Binder design against the chi subunit of DNA polymerase III

The target was the chi subunit of DNA polymerase III from Pseudomonadota, part of the bacterial DNA replication machinery.

Target sequence: MARVQFYHNAENPLALACELAARAYASGRRVAVRVPGPAAARELDQLLWSFEPLLFVPHVMADAPLAARTPVVIGDAARTTRWPHAELLFNLADDIPPDFERFRMLVEIVGQSEAMKIPARARWAHYKQRELPLQAFDAVRREAL

Starting binder, an 86-residue miniprotein: MTVDELIEEFEKNESMEAFDQVTAHILARFIRKYLEGKINHPRKVFSERIKNLRSIRKKYKDDKEVSELLTDLIKIAEKIRDKKKN

Predicted starting complex, target first:
């Protein structure tokens, strides 16, 4: 059964995704990162190489060779509907990820803009109506709500 | 060897541990994206990735094929690092 965590109010959702992916990788977990489009995927790829230069976070696009053996994979919502991983799914896109229940944990990452918050409220309501295990954290204050 | 040929060799390699193979393959593709002008990163990022590659090469010092592939990739990465000012 998938657990759901919301990190909301993020000042920079892609930077938070990097931090969380790095922590997950360091603890031996595999991460699928779902972004809204190819521009966000390129930006996330850039950030993962450089946000902490001393830290190597192995990552590829989800359709790359050896993706199934790579700890962190990136895919945009329009192109990636099946993932090689089943542990952690990070969602930065506006819609509910297809088949997210196959993952042990869904991590919703939501920025401060209304454009991100409004669809995120709908997703929260959906997960709550389904009675999924659900936690929320304020990304600025790093507190459980 | 060209970076395209190195990518192919690491992808098909059967003698390296899985993590090392994936790492070498990822780093070769990263270098290719840079050479293609698709990405740009500070010199320090390249310095750190060269250290990663050298650490892998040390593990495979007795595997001539793997050592030579890694040496070729490291030389390409070093040329990139040495040209960068920042």
């Amino acid at each position: 059964m998938a657990r759901v965590q919301f990190y909301h109010n993020a000042e920079n959702p892609l930077a938070l995704a990097c931090e969380l992916a790095a922590r997950a990788y360091a603890s031996g977990r595999r991460v699928a990162v779902r972004v809204p489009g190819p521009a966000a995927a390129r930006e996330l790829d850039q950030l993962l190489w450089s946000f902490e230069p001393l830290l190597f976070v192995p990552h590829v696009m989800a359709d790359a060779p050896l993706a199934a053996r790579t700890p962190v994979v990136i895919g945009d919502a329009a192109r990636t509907t099946r993932w090689p991983h089943a542990e952690l799914l990070f969602n930065l896109a506006d819609d509910i990820p297809p088949d997210f229940e196959r993952f042990r944990m869904l991590v919703e990452i939501v920025g401060q803009s209304e454009a991100m918050k409004i669809p995120a409220r709908a997703r929260w309501a959906h997960y709550k109506q389904r009675e999924l295990p659900l936690q929320a954290f304020d990304a600025v204050r790093r507190e459980a709500l | 060897m060209t970076v395209d040929e190195l990518i192919e060799e690491f992808e098909k390699n059967e003698s390296m541990e899985a993590f090392d193979q994936v790492t070498a393959h990822i780093l070769a593709r990263f270098i290719r994206k840079y050479l293609e002008g698709k990405i740009n990163h500070p010199r320090k990022v390249f310095s750190e990735r060269i250290k990663n590659l050298r650490s892998i090469r040390k593990k495979y010092k007795d595997d001539k094929e793997v050592s030579e592939l890694l040496t070729d990739l490291i030389k390409i990465a070093e040329k990139i690092r040495d040209k960068k000012k920042n």

The site combined a target helix bearing Asp45, Gln46, Trp49 and Ser50, a mostly nonpolar loop from Pro53 to Pro58, a strand with His59 and Val60, and a stretch from Pro65 to Pro71 that included Arg69. The binder laid its second helix across this surface, with further contacts from its first helix, its third helix and the loop leading into the third. All structures and outcomes here came from computer prediction, and none from an assay. Each mutant was built on the best design so far, called the working design, and compared with it.

Mutant 1. F19E changed a residue in the binder's second helix that had rested against target Tyr25 and Pro58. The modelled interaction got stronger, and this became the working design. Glu19 held no steady contact, but binder Ala18 now met target Arg69, Gln21 met Leu66 and Ile26 met Phe56, while the binder's loop lost its hydrogen bonds to Gln46. Removing the bulky ring may have let the helix settle more favorably.

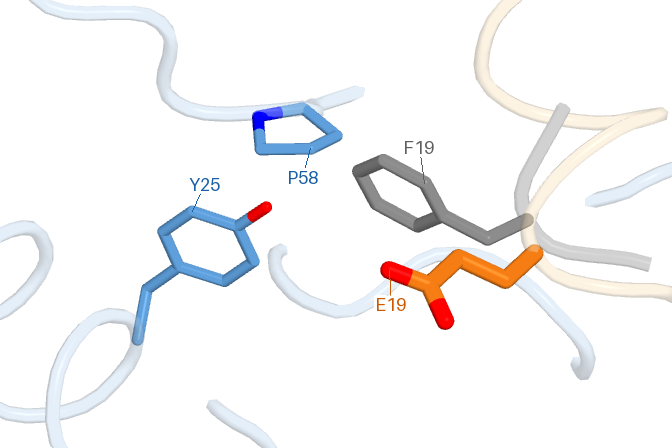
F19E beside target Tyr25 and Pro58, with the old side chain in gray, the new one in orange and target residues in blue. These views use one predicted model apiece and draw its polar contacts as dashes; a bond that most other predictions lack is treated as absent in the text.

Mutant 2. V45I added a carbon to a third-helix residue that had touched target Pro53 and Leu54. The result was a predicted loss, and valine stayed. Ile45 contacted Leu54 and Phe56 instead, and binder Thr23 and Ile26 both came away from Phe56. The larger side chain probably disturbed the way the two helices shared this target loop.

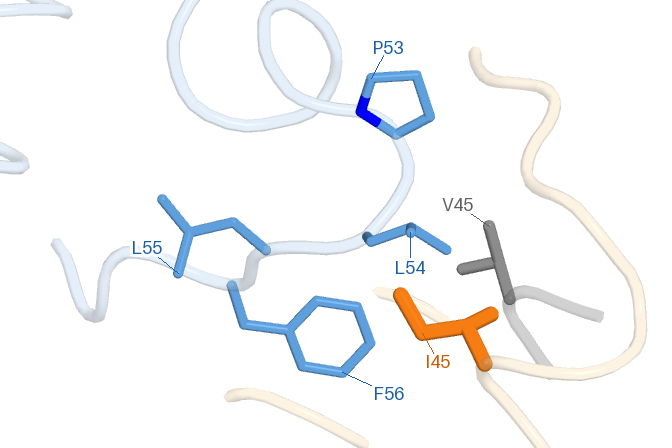
V45I with target Pro53, Leu54, Leu55 and Phe56.

Mutant 3. I26G removed a second-helix side chain that had lain against target Trp49, Phe56, Pro58 and Val60. This mutant scored far above the working design and replaced it. Gly26 only grazed Trp49 and Phe56, but binder Val22 reached Pro58, and binder Arg29 lay on Trp49 and hydrogen-bonded to the backbone of target His59. Glycine usually destabilizes a helix, yet here it may have allowed a close approach that isoleucine had obstructed.

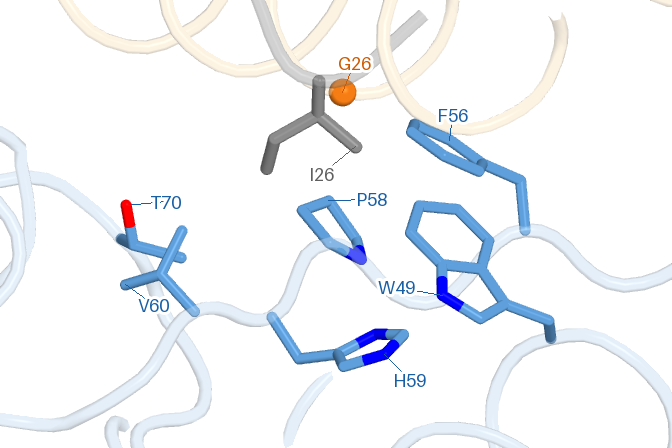
I26G facing target Trp49, Phe56, Pro58 and Val60.

Mutant 4. N52K put a positive charge at a third-helix position with no lasting target contact. The prediction was essentially unchanged, and the swap was not kept. Lys52 found no partner either, which likely explained the indifference.

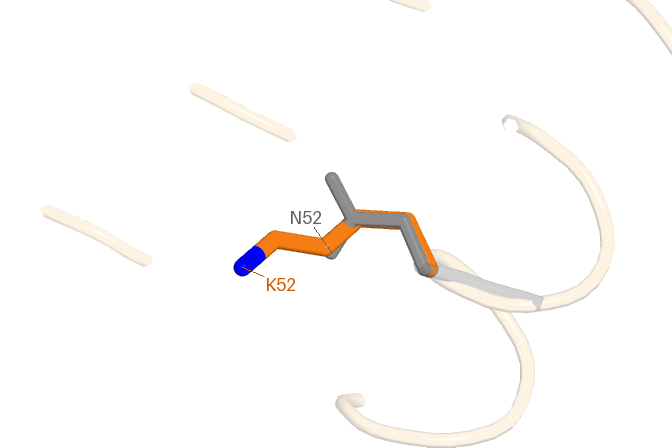
N52K, with no target residue near enough to be drawn.

Mutant 5. R29N shortened the second-helix residue that had contacted target Trp49 and the His59 backbone. It scored level with the working design, which kept arginine. Asn29 lost the hydrogen bond and only brushed Trp49, while binder Ile39 moved onto that ring. Arg29's contacts thus seemed replaceable, and were unlikely to be the main source of the gain from I26G.

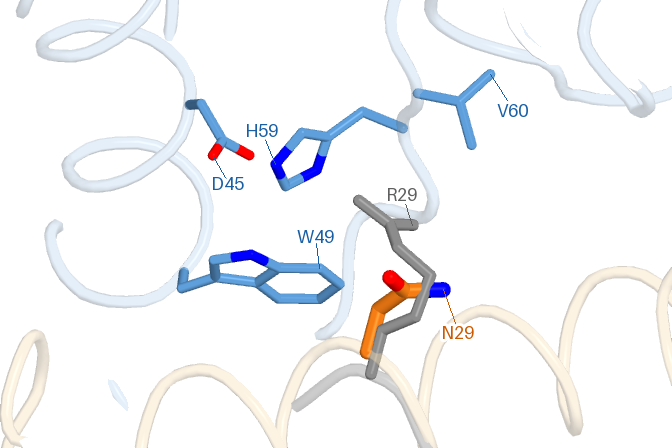
R29N with target Asp45, Trp49, His59 and Val60.

Mutant 6. E11D trimmed a carbon from a first-helix residue that had leaned on target Pro65. The modelled interaction got much weaker, so glutamate stayed. Asp11 still touched Pro65, and binder Arg29 gained a salt bridge with target Asp45, so the contacts did not explain the loss. Aspartate's poorer fit to helices was one possible cause.

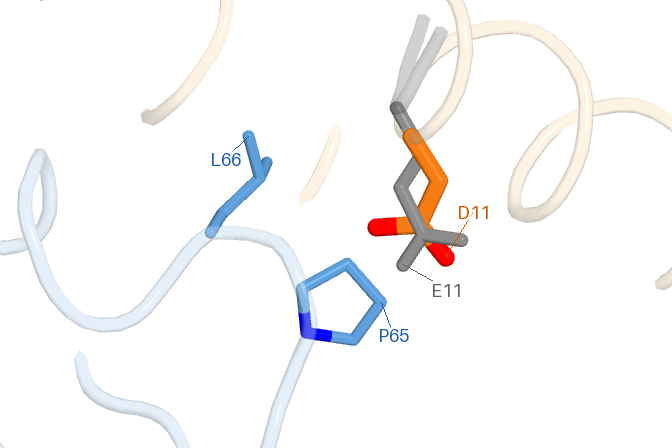
E11D next to target Pro65 and Leu66.

Mutant 7. E48Y replaced a third-helix acid, by then only skimming target Leu54, with an aromatic residue. A large predicted loss ruled it out. Tyr48 made the same marginal contact, leaving no visible cause at the interface. Glutamate may have mattered for its charge or for the binder's own helix.

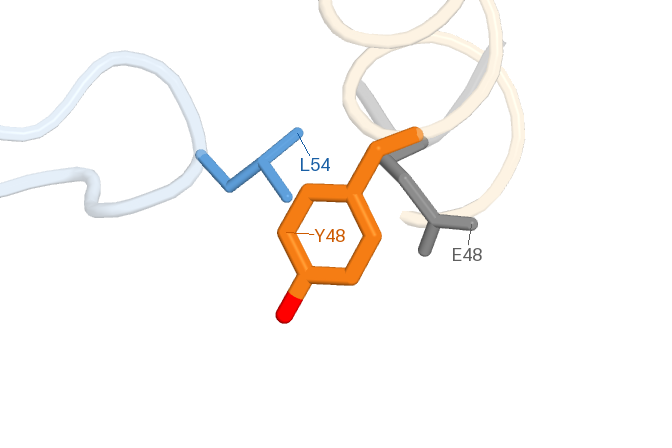
E48Y near target Leu54.

Mutant 8. N13S altered a binder loop residue that had no stable contact with the target. It was expected neither to help nor to hurt, and asparagine was retained. Ser13 also stayed clear of the target, suggesting that either small polar residue suited this loop.

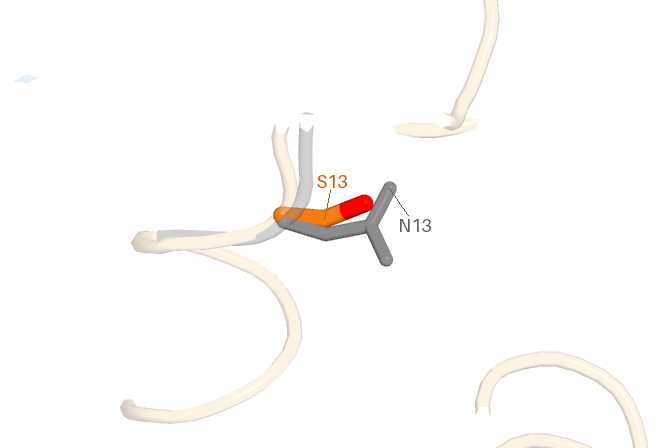
N13S, with no target residue within drawing range.

Mutant 9. F30N exchanged the second-helix ring that had packed against target Trp49 for a small amide. It scored far below the working design and was dropped. Asn30 still reached Trp49, but binder Lys38 lost its backbone hydrogen bond to target Gln46, and binder His41 lost both Ser50 and its hydrogen bond to the Trp49 backbone. The phenylalanine probably covered the tryptophan while also supporting the neighboring binder loop.

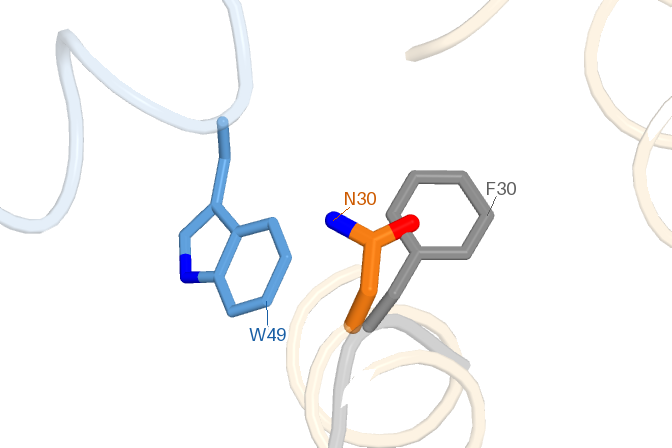
F30N against target Trp49.

Mutant 10. L27I + R49M changed binder residues in the second and third helices that had both contacted target Phe56; Arg49 had also hydrogen-bonded to the Pro53 backbone. The pair was expected to hurt badly, and neither swap was kept. Ile27 stayed on Phe56, but Met49 scarcely reached it and could not donate the hydrogen bond. Binder Thr23 left Phe56 and Val45 left Pro53. Losing arginine's anchor was a plausible cause, though the two swaps were not tested separately.

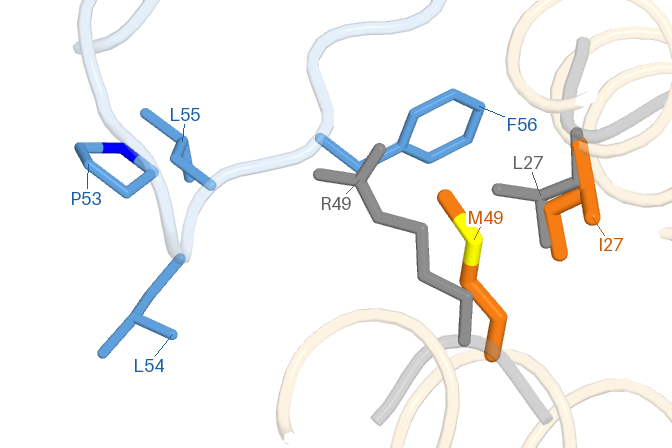
L27I + R49M with target Pro53, Leu54, Leu55 and Phe56.

Mutant 11. M16F placed a ring at a binder loop position that had made only glancing contact with target Arg69. The modelled interaction got weaker, and methionine remained. Phe16 engaged Arg69 no better, and although binder Glu11 picked up target Leu66, nothing in the contacts accounted for the decline.

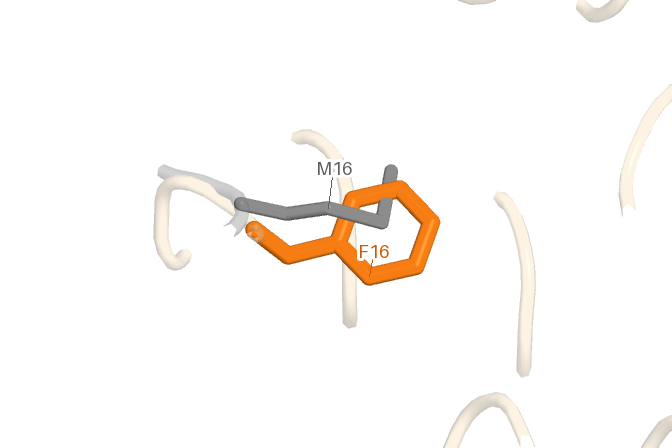
M16F, with no target residue close enough to appear.

Mutant 12. H41K + V45I changed binder loop residue His41, which had hydrogen-bonded to the target's Trp49 backbone and touched Ser50 and Pro53, along with Val45, which had sat on Pro53 and Leu54. The predicted loss was large, and the working design stood. Lys41 bonded to the backbone at Trp49, Glu52 and Leu55, but Ile45 made only faint contacts and binder Arg49 lost its bond to Pro53. The added hydrogen bonds apparently did not offset the disturbed fit. V45I had already scored lower in an earlier background, so lysine's own effect remained uncertain.

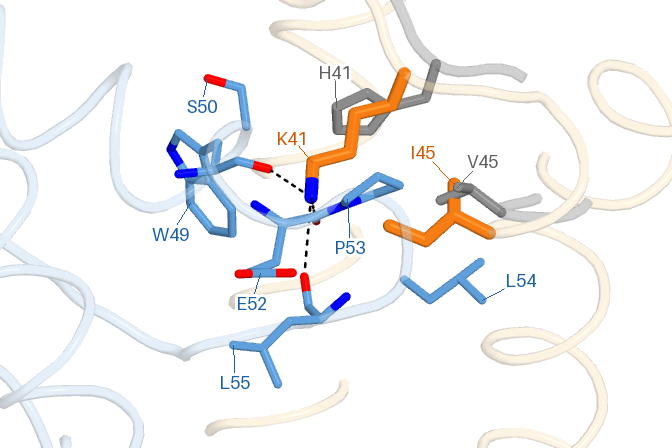
H41K + V45I along target Trp49, Ser50 and Glu52 through Leu55.

Mutant 13. A18L + V22S changed the early part of the second helix, where Ala18 had touched target Arg69 and Val22 had nestled among Pro58, Arg69 and Thr70. The mutant scored far below the working design and was discarded. Its placement on the target was too uncertain for contacts to be read. Leucine may have crowded Arg69, or serine may have given up needed nonpolar packing, but neither could be singled out.

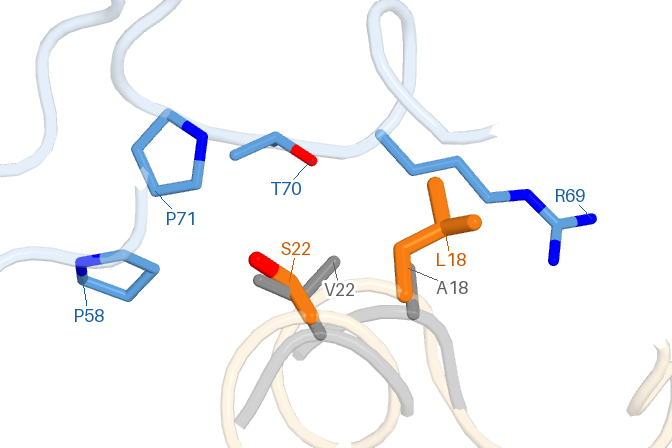
A18L + V22S with target Pro58, Arg69, Thr70 and Pro71.

Mutant 14. I39W enlarged a binder loop residue that had lightly touched target Gln46 and Trp49. The modelled interaction weakened sharply, and the swap was set aside. Trp39 pressed on both residues and binder Arg29 paired with Asp45, but binder Lys38 lost its backbone bond to Gln46. The large ring likely pushed the loop out of position.

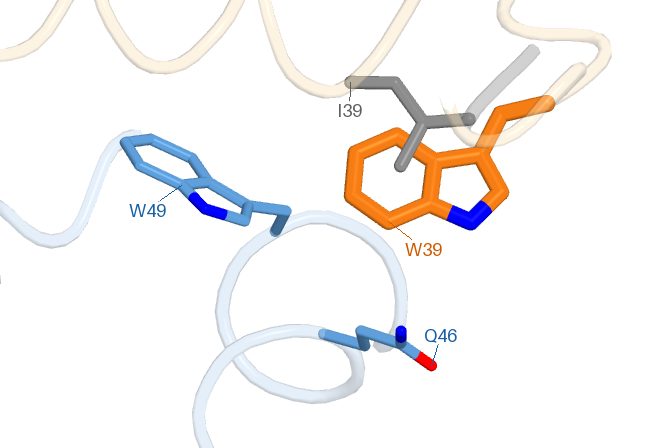
I39W beside target Gln46 and Trp49.

Mutant 15. F30L put a smaller, still nonpolar side chain in place of the binder ring on target Trp49. This brought a large predicted loss, so phenylalanine stayed. Leu30 touched both Trp49 and Phe56, yet binder His41 lost Ser50, Lys44 lost Leu54 and Arg49 lost Phe56. Hydrophobicity alone seemed insufficient, pointing to the ring's size and flat shape.

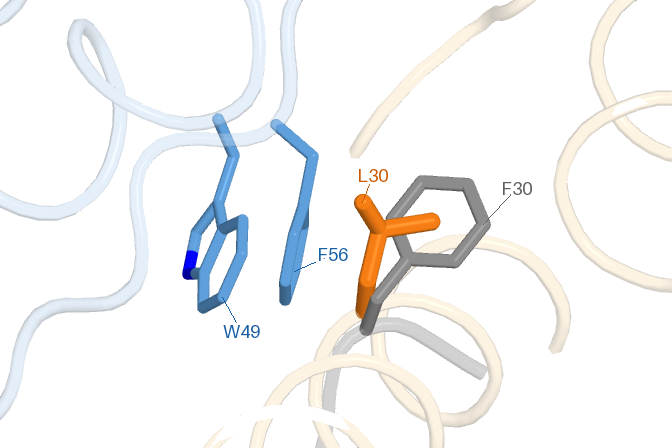
F30L with target Trp49 and Phe56.

Mutant 16. F30D introduced a negative charge at the same binder position facing target Trp49. It fell far below the working design and was not adopted. Asp30 remained against the tryptophan and binder Ile39 moved onto Trp49 and Ser50, but His41 lost its hold on Trp49, Ser50 and Pro53. Every replacement of Phe30 had loosened His41, supporting the inference that the ring helped position that loop.

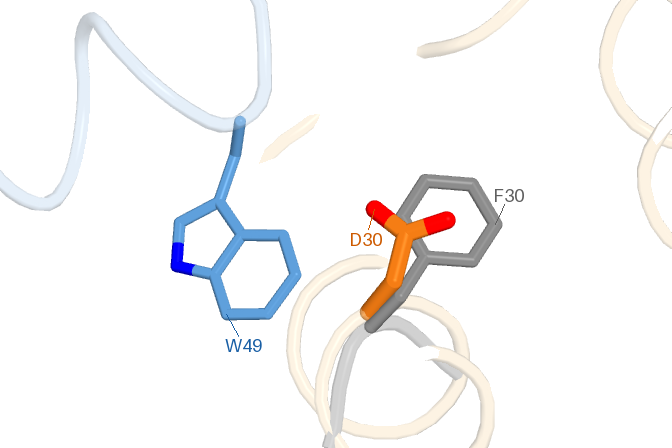
F30D facing target Trp49.

Mutant 17. K33R + I39L changed binder Lys33, a second-helix residue that had formed a salt bridge with target Asp45 and touched Trp49, and Ile39, which had lain at the edge of Gln46 and Trp49. The pair gave a predicted gain and became the working design. Arg33 kept lysine's contacts and added a hydrogen bond to Gln46, while Leu39 settled onto Trp49. Arginine's broader hydrogen-bonding group and leucine's different branching could each have contributed, since neither was tested alone.

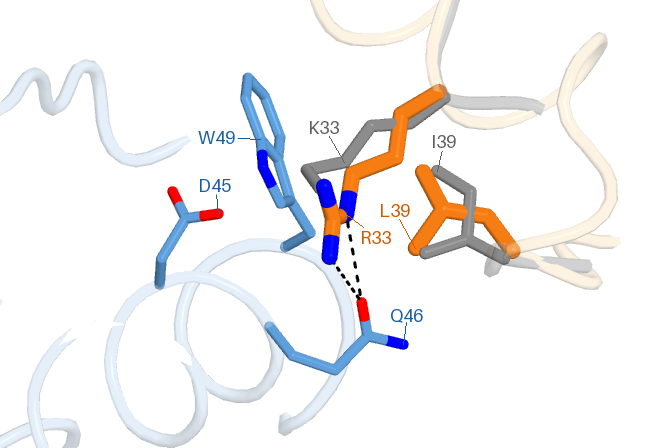
K33R + I39L with target Asp45, Gln46 and Trp49.

Mutant 18. L39F made the binder loop residue on target Trp49 aromatic. The swap was expected to hurt, and leucine was kept. Phe39 reached Ser50 as well as Trp49, but Arg33 lost its salt bridge with Asp45, which binder Arg29 took up. As with tryptophan here, a ring appeared to add contact at the expense of a nearby polar interaction.

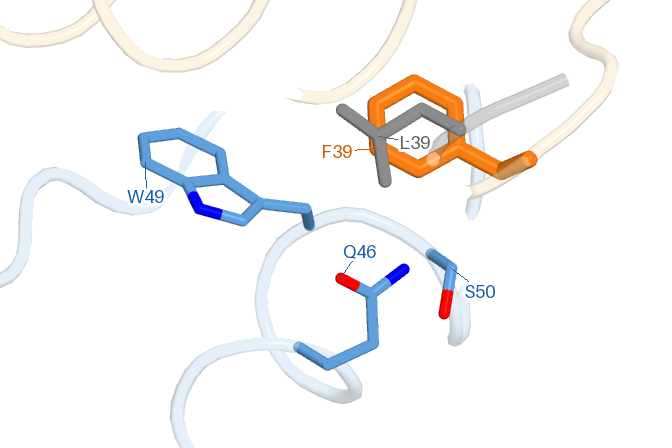
L39F with target Gln46, Trp49 and Ser50.

The best design overall was mutant 17, carrying F19E + I26G + K33R + I39L. It scored far above the starting binder, and its interface was predicted with confidence.

Final sequence: MTVDELIEEFEKNESMEAEDQVTAHGLARFIRRYLEGKLNHPRKVFSERIKNLRSIRKKYKDDKEVSELLTDLIKIAEKIRDKKKN

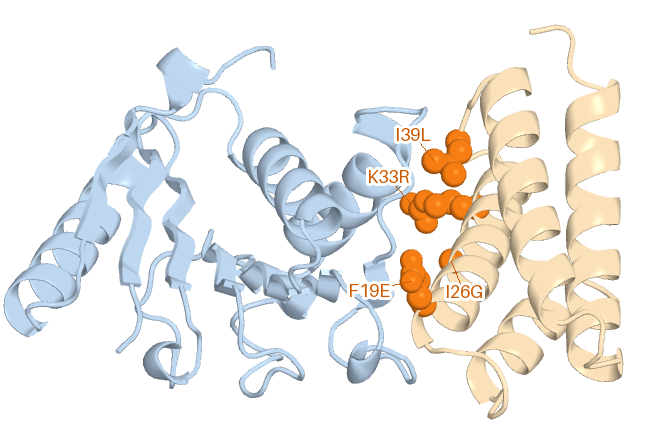
The whole final complex, with the target in pale blue, the binder in pale orange and the side chains that differ from the start as orange spheres.

The predictions favored a binder that surrounded target Trp49, with phenylalanine at binder position 30, a medium aliphatic residue such as leucine at 39, and arginine at 33 reaching Asp45 and Gln46. They favored glycine over isoleucine at 26, opposite Trp49 and Phe56, and glutamate over phenylalanine at 19. Along the target's Pro53 to Phe56 loop, the best design used His41, a compact Val45, nonpolar packing from Thr23 and Leu27, and backbone hydrogen bonds from Arg49. Near target Arg69 it kept a small Ala18, a hydrogen-bonding Gln21 and a nonpolar Val22. Support for individual choices at 18, 22, 27, 33, 41 and 49 rested only on paired swaps.

Binder positions 13, 29 and 52 tolerated the polar swaps tried, whereas Glu11 and Glu48 were best left alone despite modest contacts. The predictions disfavored aromatic rings at 16, 39 and 48, isoleucine at 45, and every tested replacement of Phe30. Overall, they favored a close fit that preserved neighboring interactions over simply adding bulk or contacts.